User: The target is a bacterial TTHB210-like domain-containing protein.

Target sequence: MSSRSFLTAAAAALALGLGAPAAQAAGASALKAPPAAPYKAVSSLVKLPDFIPGLGQLFVDPATLPAGPFLGYDHDGRLVNTTYMIPLALMKPDMHLNDLKVPAGAKVDHVDIMYNAGHPGVEEPHIHIVLWNVPAAQESRVAK

Starting antibody Fv, numbered sequentially along each chain: VH: QVQLQESGPGLVKPSQTLSLTCSFSGFSLIADYKSIGWIRQPSGKGLEWLAYISYGDNEAYNPSLKSRLTISKDTSKNQVSLKITSVTAADTAVYFCARKPSFFYRYWGQGTLVTVSS VL: DIQMTQSTSSLSASVGDRVTITCRASQRIGLSVAWYQQKPGKAVKLLIYYASVLASGVPSRFSGSGSGTDYTLTISSLQQEDFATYFCQQSTFESSTFGQGTKLEIK

A model of the two together, with the target as the first chain:
């Protein structure tokens, strides 16, 4: 079997089943903070600084946790990244991460993938899949 | 090794305030980014989530009971407390505290029975 | 507020049977879903978290699956010690809800 039934069935709805929630929420553009409901600021859900160096001000639809997507905004409220947080416990052979989307009107310029041993909000080991919506030179807009 | 233990009054009269304490060891709420929640189970019934409090003082409450619940922590004593005001016979249950990282309760106390009776 | 519904309150089965217990969310949710086992007079035990990840020390005959609104716990070959009540749970940072429970009884 090329893909194991577990991945086809368990992650089945796909790739974590979570990649589908379009950041294509109705009406308001997600390119500018704040995104429309049901997104909420992560700082309103977890005791974290409102601005996270390296990612920006984060918003998430709580129903998509733990994976997200998390929308990261710079100090001017402009979208700079779309991040997925995937627990390592889900990373099994034949795991597929399909259809990771960004908000309507945004594009993926490049992708960073990094391991995180755990932090407030997602305390177990996980990876960050950072879909940058701006060129690498502009990552500094969320550096501090 | 992670341990949690509930303590409570055993018996409470109707209309009074029920106070429960969860004492824990083997981890730090703040340093390990953990939360403590309270869950209850009336005799012969299912589990009912009541509240949690996080390392960073985030609190959440069961919406149907929120006006009667208060959760608090004392990190210096490794304790989390729950108060339930204006109790009735419907509040008779076994009360559990449990530790969660993120979203699920991995470690549970043994539970403490509280009976609300005249 | 998200509700979790276990429509089957009890289920009879024999040792060796394959058993599936279901749980439905009131809206689409992610993978913050867990399954717990409770025996009378015993501590509650986590079986499955993130919908499909087996908790440490839990026998491999237990498995979880699901996405969207429909989630299942499967026991591939029932053992004597598996007769218990099973609860699903969903949580977010804001709230948590348990299903009503499914009691698995010996036939």
């Amino acid at each position: 079997m090329s893909s194991r039934s577990f991945l086809t069935a368990a992650a089945a709805a796909l790739a974590l089943g979570l990649g589908a929630p379009a950041a294509q929420a109705a009406g308001a553009s997600a390119l500018k903070a704040p995104p429309a409901a049901p997104y909420k600021a992560v700082s309103s859900l977890v005791k974290l600084p409102d601005f996270i160096p390296g990612l920006g001000q984060l918003f998430v639809d709580p129903a998509t946790l733990p994976a997200g997507p998390f929308l990261g905004y710079d100090h001017d409220g402009r979208l700079v990244n779309t991040t997925y947080m995937i627990p390592l416990a889900l990373m099994k052979p034949d795991m597929h991460l399909n259809d990771l989307k960004v908000p309507a009107g945004a594009k993926v310029d490049h992708v960073d993938i990094m391991y995180n041993a755990g932090h407030p909000g997602v305390e177990e080991p996980h990876i960050h899949i950072v879909l940058w919506n701006v060129p690498a030179a502009q990552e500094s807009r969320v550096a501090k | 090794q992670v341990q949690l233990q509930e303590s409570g009054p055993g018996l409470v009269k109707p209309s009074q305030t029920l106070s429960l304490t969860c004492s824990f060891s083997g981890f730090s709420l703040i340093a390990d980014y953990k939360s403590i929640g309270w869950i209850r189970q009336p005799s012969g019934k299912g589990l009912e989530w009541l509240a949690y409090i996080s390392y960073g003082d985030n609190e959440a409450y069961n919406p149907s009971l929120k006006s009667r619940l208060t959760i608090s922590k004392d990190t210096s004593k490794n304790q989390v407390s729950l108060k339930i005001t204006s109790v009735t016979a419907a509040d008779t249950a076994v009360y559990f505290c449990a530790r969660k990282p993120s979203f699920f309760y991995r470690y549970w106390g043994q539970g403490t029975l509280v009976t609300v009776s005249s | 507020d998200i509700q979790m519904t276990q429509s089957t309150s009890s289920l009879s089965a024999s040792v060796g049977d394959r058993v599936t217990i279901t749980c439905r969310a009131s809206q689409r949710i992610g993978l913050s879903v867990a399954w717990y086992q409770q025996k009378p007079g015993k501590a509650v035990k986590l079986l499955i978290y993130y919908a499909s990840v087996l908790a440490s020390g839990v026998p491999s005959r237990f498995s979880g699956s699901g996405s969207g609104t429909d989630y299942t716990l499967t026991i591939s070959s029932l053992q004597q010690e598996d007769f218990a009540t099973y609860f699903c749970q969903q949580s977010t940072f804001e709230s948590s809800t348990f299903g009503q429970g499914t009691k698995l009884e010996i036939k």

Model: All structures and outcomes here are computational predictions, not laboratory measurements.

User: What does VH P101R do?

Model: It is a large predicted gain and is carried forward. In CDR-H3, proline only grazes target E123 and E124, whereas arginine rests against E124. Its positive charge plausibly suits this acidic loop, though removing proline may also relax the backbone. Elsewhere, VH Y55 meets target E123 and VH N58 hydrogen-bonds to the target K47 backbone, while VH Y33 leaves target P120.

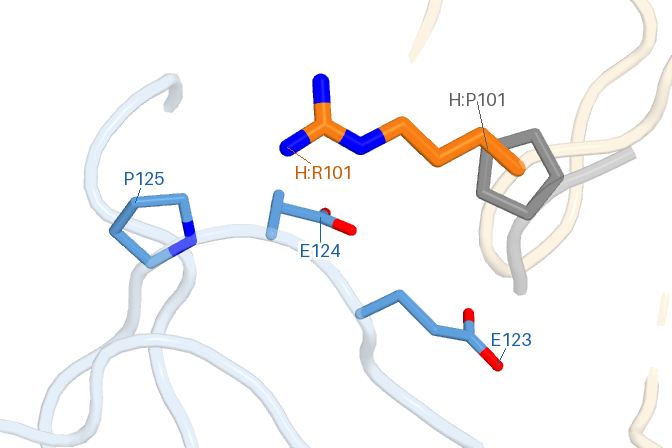
VH P101R near target E123, E124 and P125, with the old side chain gray, the new one orange and target residues blue. These views use one predicted model apiece and draw its polar contacts as dashes; a bond that most other predictions lack is treated as absent in the text.

User: How does VL Y50M compare with that incumbent?

Model: It ranks far worse. The CDR-L2 tyrosine lies against target P66, P87, L90 and E124, and hydrogen-bonds to E124. Methionine has neither the ring nor the hydroxyl, which may explain the loss, but this variant cannot be placed reliably on the target.

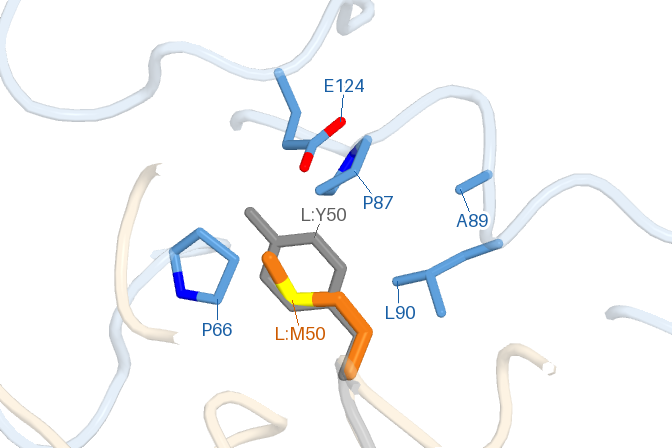
VL Y50M with target P66, P87, L90 and E124.

User: And VL V53F?

Model: It is predicted to be severely damaging. Valine in CDR-L2 touches target A89 and L90, both helical, along with K92. A bulky, rigid ring may not fit there, although there is no dependable model of the new complex to confirm that.

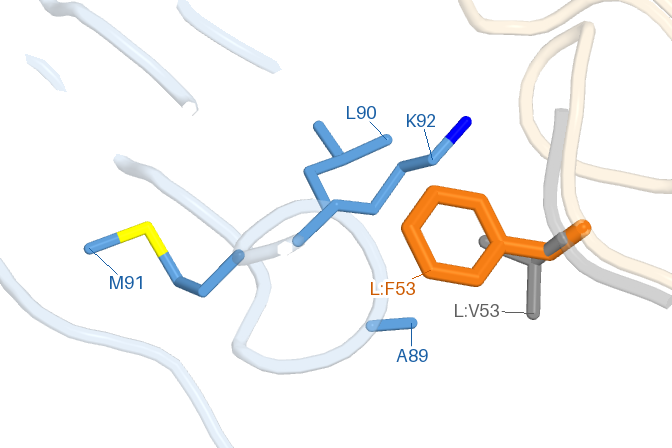
VL V53F beside target A89, L90, M91 and K92.

User: What about VL I29A?

Model: This is a large predicted loss. The CDR-L1 isoleucine hardly reaches target A63, and alanine only brushes A63 and L65. Its neighbors, however, lose backbone-to-backbone hydrogen bonds: VL G30 with target A63, and VL L31 and S32 with target L65. Isoleucine probably supports the loop shape that aligns them.

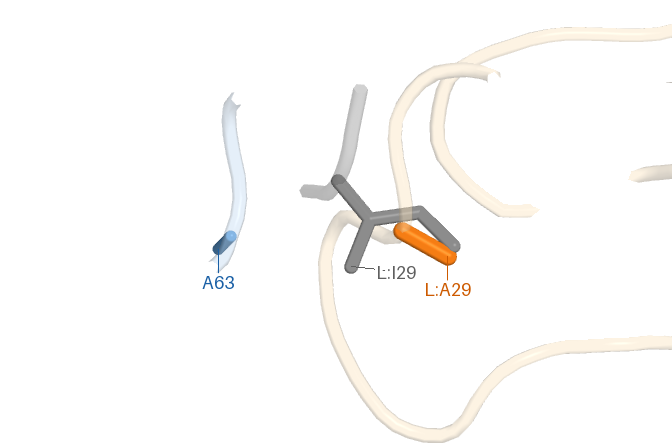
VL I29A near target A63.

User: How does VH G56N fare?

Model: It ranks better and becomes the incumbent. Glycine in CDR-H2 has little contact with target K47, while asparagine hydrogen-bonds to that residue's backbone. The added polar contact may outweigh the one VH N58 loses with target V46.

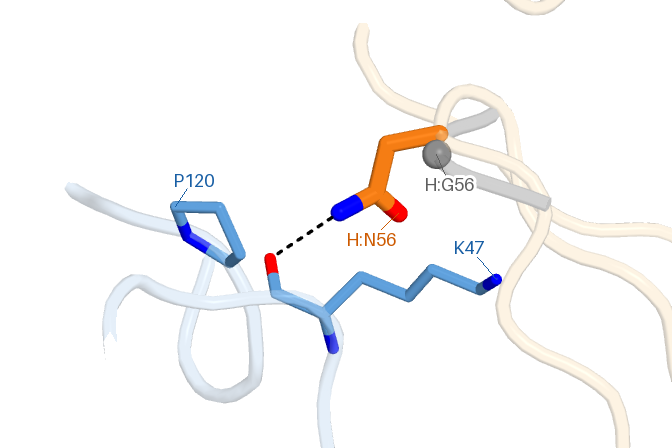
VH G56N with target K47 and P120.

User: What happens with VH F103L?

Model: It is computed to be strongly unfavorable. The CDR-H3 phenylalanine spans target L65, P66 and V122; leucine keeps only L65. Hydrogen bonds from VH Y55 to target E123 and VL L31 to target L65 also disappear. Leucine is hydrophobic too, but apparently lacks the ring's reach and broad face.

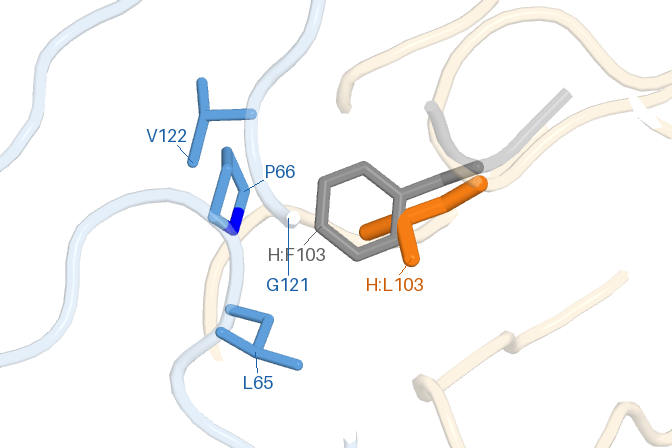
VH F103L among target L65, P66, G121 and V122.

User: And VL F93W?

Model: It is predicted to be advantageous and joins VH P101R and G56N in the incumbent. In CDR-L3, tryptophan retains phenylalanine's contacts with target L45, V46, L65 and G121 and extends to V42 and F70. It also hydrogen-bonds to the G121 backbone. The larger ring seems to fill this hydrophobic patch more fully while supplying an NH donor that phenylalanine lacks.

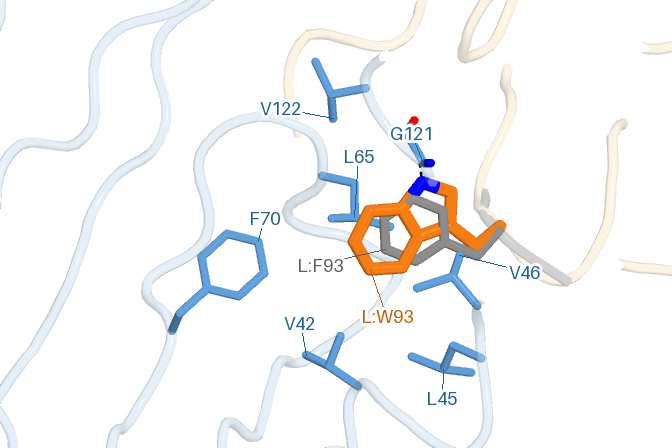
VL F93W among target V42, L45, V46, L65, F70 and G121.

User: What does VL V53I do?

Model: It ranks about the same, so valine stays. Both touch target A89 and L90, and isoleucine adds K92, which valine does not reach in this incumbent. Given the phenylalanine result, the site appears to accept modest aliphatic growth without rewarding it.

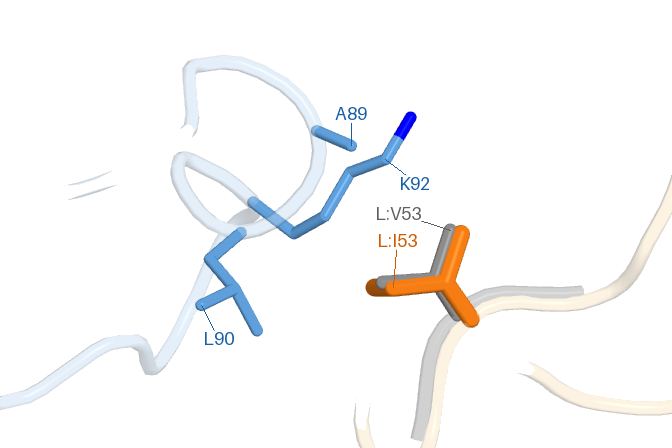
VL V53I beside target A89, L90 and K92.

User: How about VL S52M?

Model: The substitution is predicted to be tolerated, with no gain, and is not kept. Serine in CDR-L2 scarcely meets target L90, whereas methionine lies against it. An extra hydrophobic contact does not necessarily improve a design.

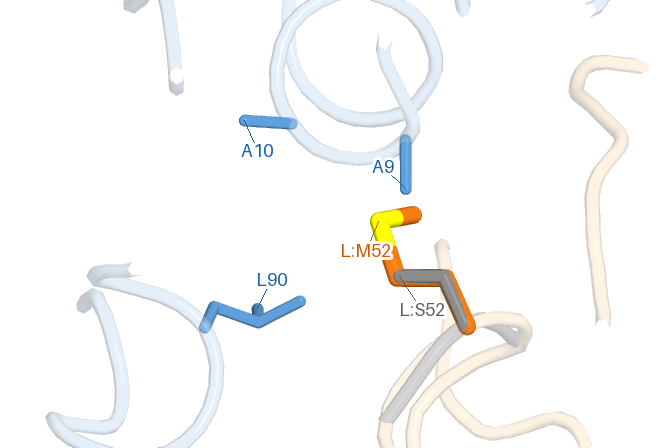
VL S52M near target A9, A10 and L90, with the old binder overlaid on the new pose.

User: What is the effect of VL E94F?

Model: The variant ranks worse. The CDR-L3 glutamate contacts target K40 and L45, forming a salt bridge with K40. Phenylalanine keeps L45 and adds target P62, and VH Y55 picks up target P120, but these contacts apparently cannot replace the charge pair.

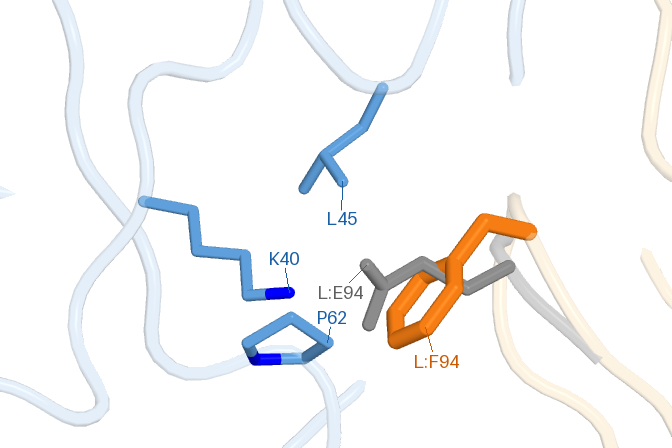
VL E94F with target K40, L45 and P62.

User: And VH Y33G?

Model: It is computed to be neutral, leaving the incumbent in place. The CDR-H1 tyrosine leans on target E123, and glycine gives up nearly all of that contact. The ring seems to contribute little despite sitting at the interface.

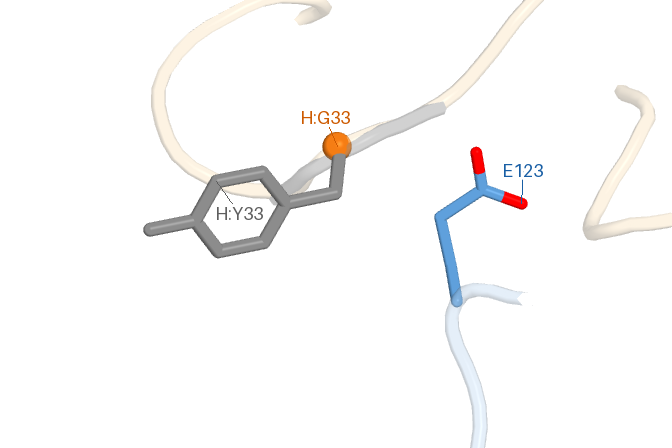
VH Y33G near target E123.

User: How does VH S102H fare?

Model: It is predicted to be highly damaging. This CDR-H3 serine hydrogen-bonds to the side chains of target E123 and E124 and to the E123 backbone, while its own backbone also bonds to E123. Histidine touches and bonds to E124 but loses the E123 network, probably because it is too bulky to sit as close. VH F103 also loses target V122, and VH N58 its bond to the target L45 backbone.

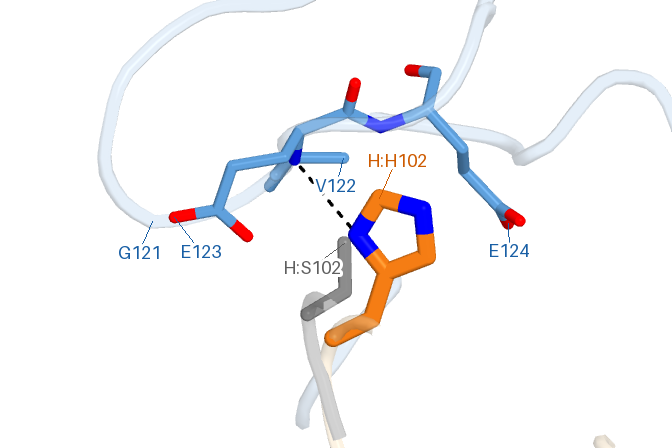
VH S102H beside target G121, V122, E123 and E124.

User: What about VH Y33A?

Model: The ranking is essentially unchanged, and tyrosine stays. Like glycine, alanine reduces the contact with target E123 to a faint one, further suggesting that this position needs no large side chain.

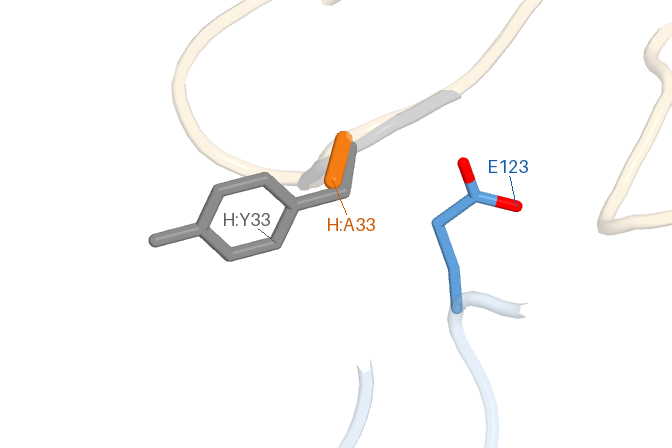
VH Y33A near target E123.

User: What does VL E94D do?

Model: It is predicted to be tolerated, ranking level with the incumbent, which stands. The shorter aspartate preserves the salt bridge to target K40 and the contact with L45, although VH N58 loses its bond to the target K47 backbone. Set beside phenylalanine, this suggests that charge matters more than exact length.

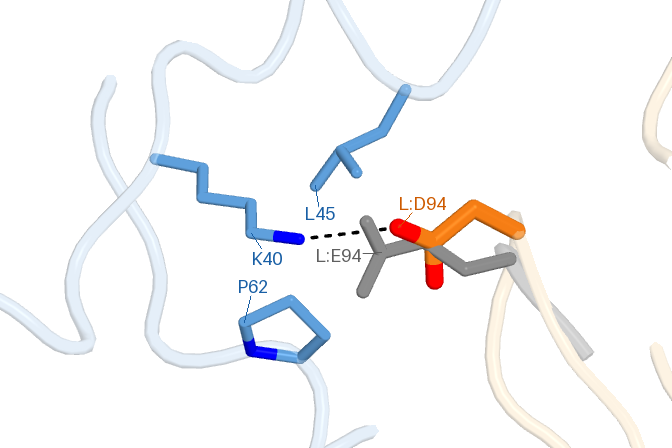
VL E94D with target K40, L45 and P62.

User: And VH S102N?

Model: That is a predicted loss, though smaller than with histidine. Asparagine keeps a hydrogen bond to target E124 but none of serine's bonds to E123, and VH F103 again parts from target V122. Polarity alone seems insufficient; serine's small size probably matters too.

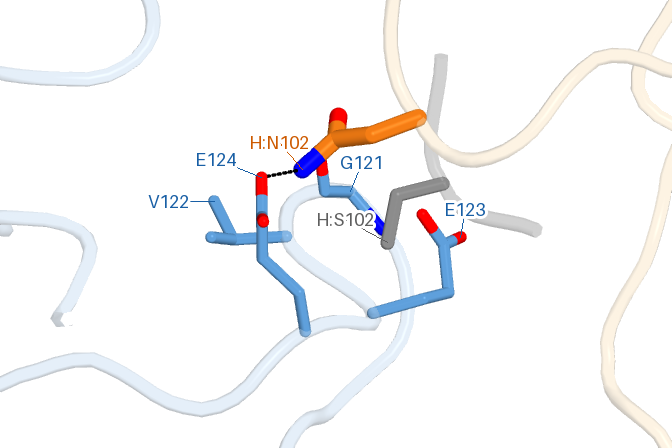
VH S102N beside target G121, V122, E123 and E124.

User: How does VH N56I compare?

Model: It ranks about equally and is not adopted. In this incumbent, asparagine only skims target K47 and P120, without its earlier hydrogen bond. Isoleucine settles against both, and VL L31 gains target L16. That bond therefore looks dispensable, and the earlier gain may owe more to replacing flexible glycine with a residue that has a side chain.

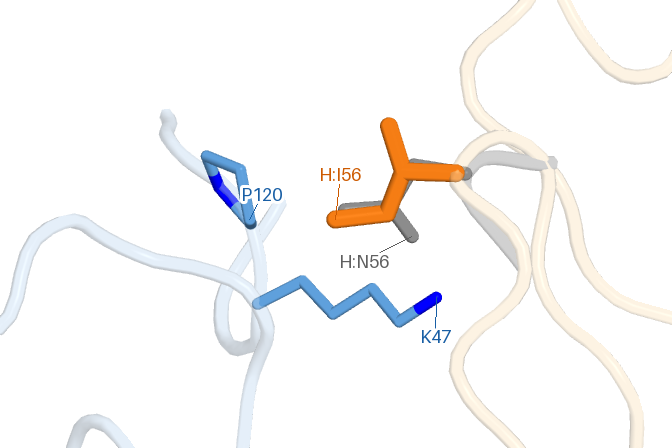
VH N56I with target K47 and P120.

User: What happens with VL R28I?

Model: No appreciable change is predicted, so arginine remains. Either side chain at this CDR-L1 position makes only glancing contact with target A63, consistent with a peripheral role. VH N58 loses its bond to the target K47 backbone at no evident cost.

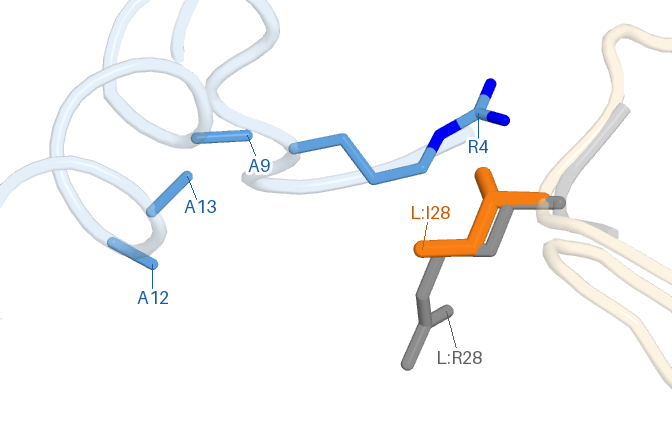
VL R28I with target R4, A9, A12 and A13.

User: Which design ranks best overall?

Model: The variant combining VH P101R, VH G56N and VL F93W. It ranks far better than the start, and its interface is modelled with confidence.

Its sequence: VH: QVQLQESGPGLVKPSQTLSLTCSFSGFSLIADYKSIGWIRQPSGKGLEWLAYISYNDNEAYNPSLKSRLTISKDTSKNQVSLKITSVTAADTAVYFCARKRSFFYRYWGQGTLVTVSS VL: DIQMTQSTSSLSASVGDRVTITCRASQRIGLSVAWYQQKPGKAVKLLIYYASVLASGVPSRFSGSGSGTDYTLTISSLQQEDFATYFCQQSTWESSTFGQGTKLEIK

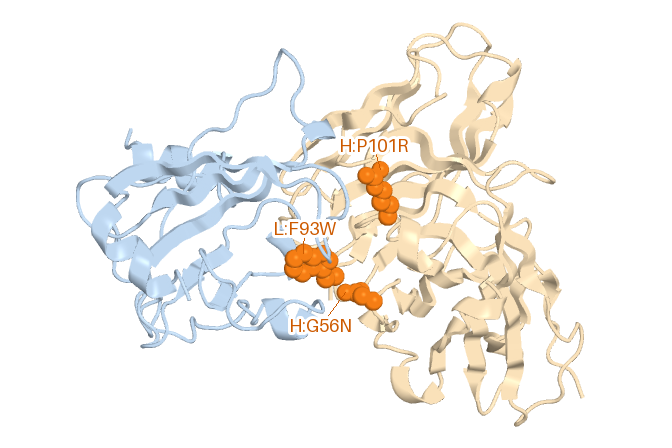
The whole final complex, with the target pale blue, the binder pale orange and side chains that differ from the start as orange spheres.

User: What does this target want from a binder?

Model: At the target's acidic E123 and E124, the predictions favor arginine at VH 101 and a small hydrogen-bonding serine at VH 102. Across its hydrophobic surface they favor aromatics: VH F103 on target L65, P66 and V122; VL W93 against L45, V46 and F70, bonding to G121; and VL Y50 on P66, P87 and L90, bonding to E124.

They also favor an acid at VL 94 facing target K40, a modest branched side chain at VL 53, and isoleucine at VL 29, probably as loop support. VH 56 accepts asparagine or isoleucine, while VH 33, VL 28 and VL 52 tolerate the substitutions tried.

The predictions argue against enlarging VH S102, putting a ring at VL 53, trading VH F103 or VL Y50 for aliphatic side chains, trimming VL I29, or giving up the VL 94 salt bridge for hydrophobic contact.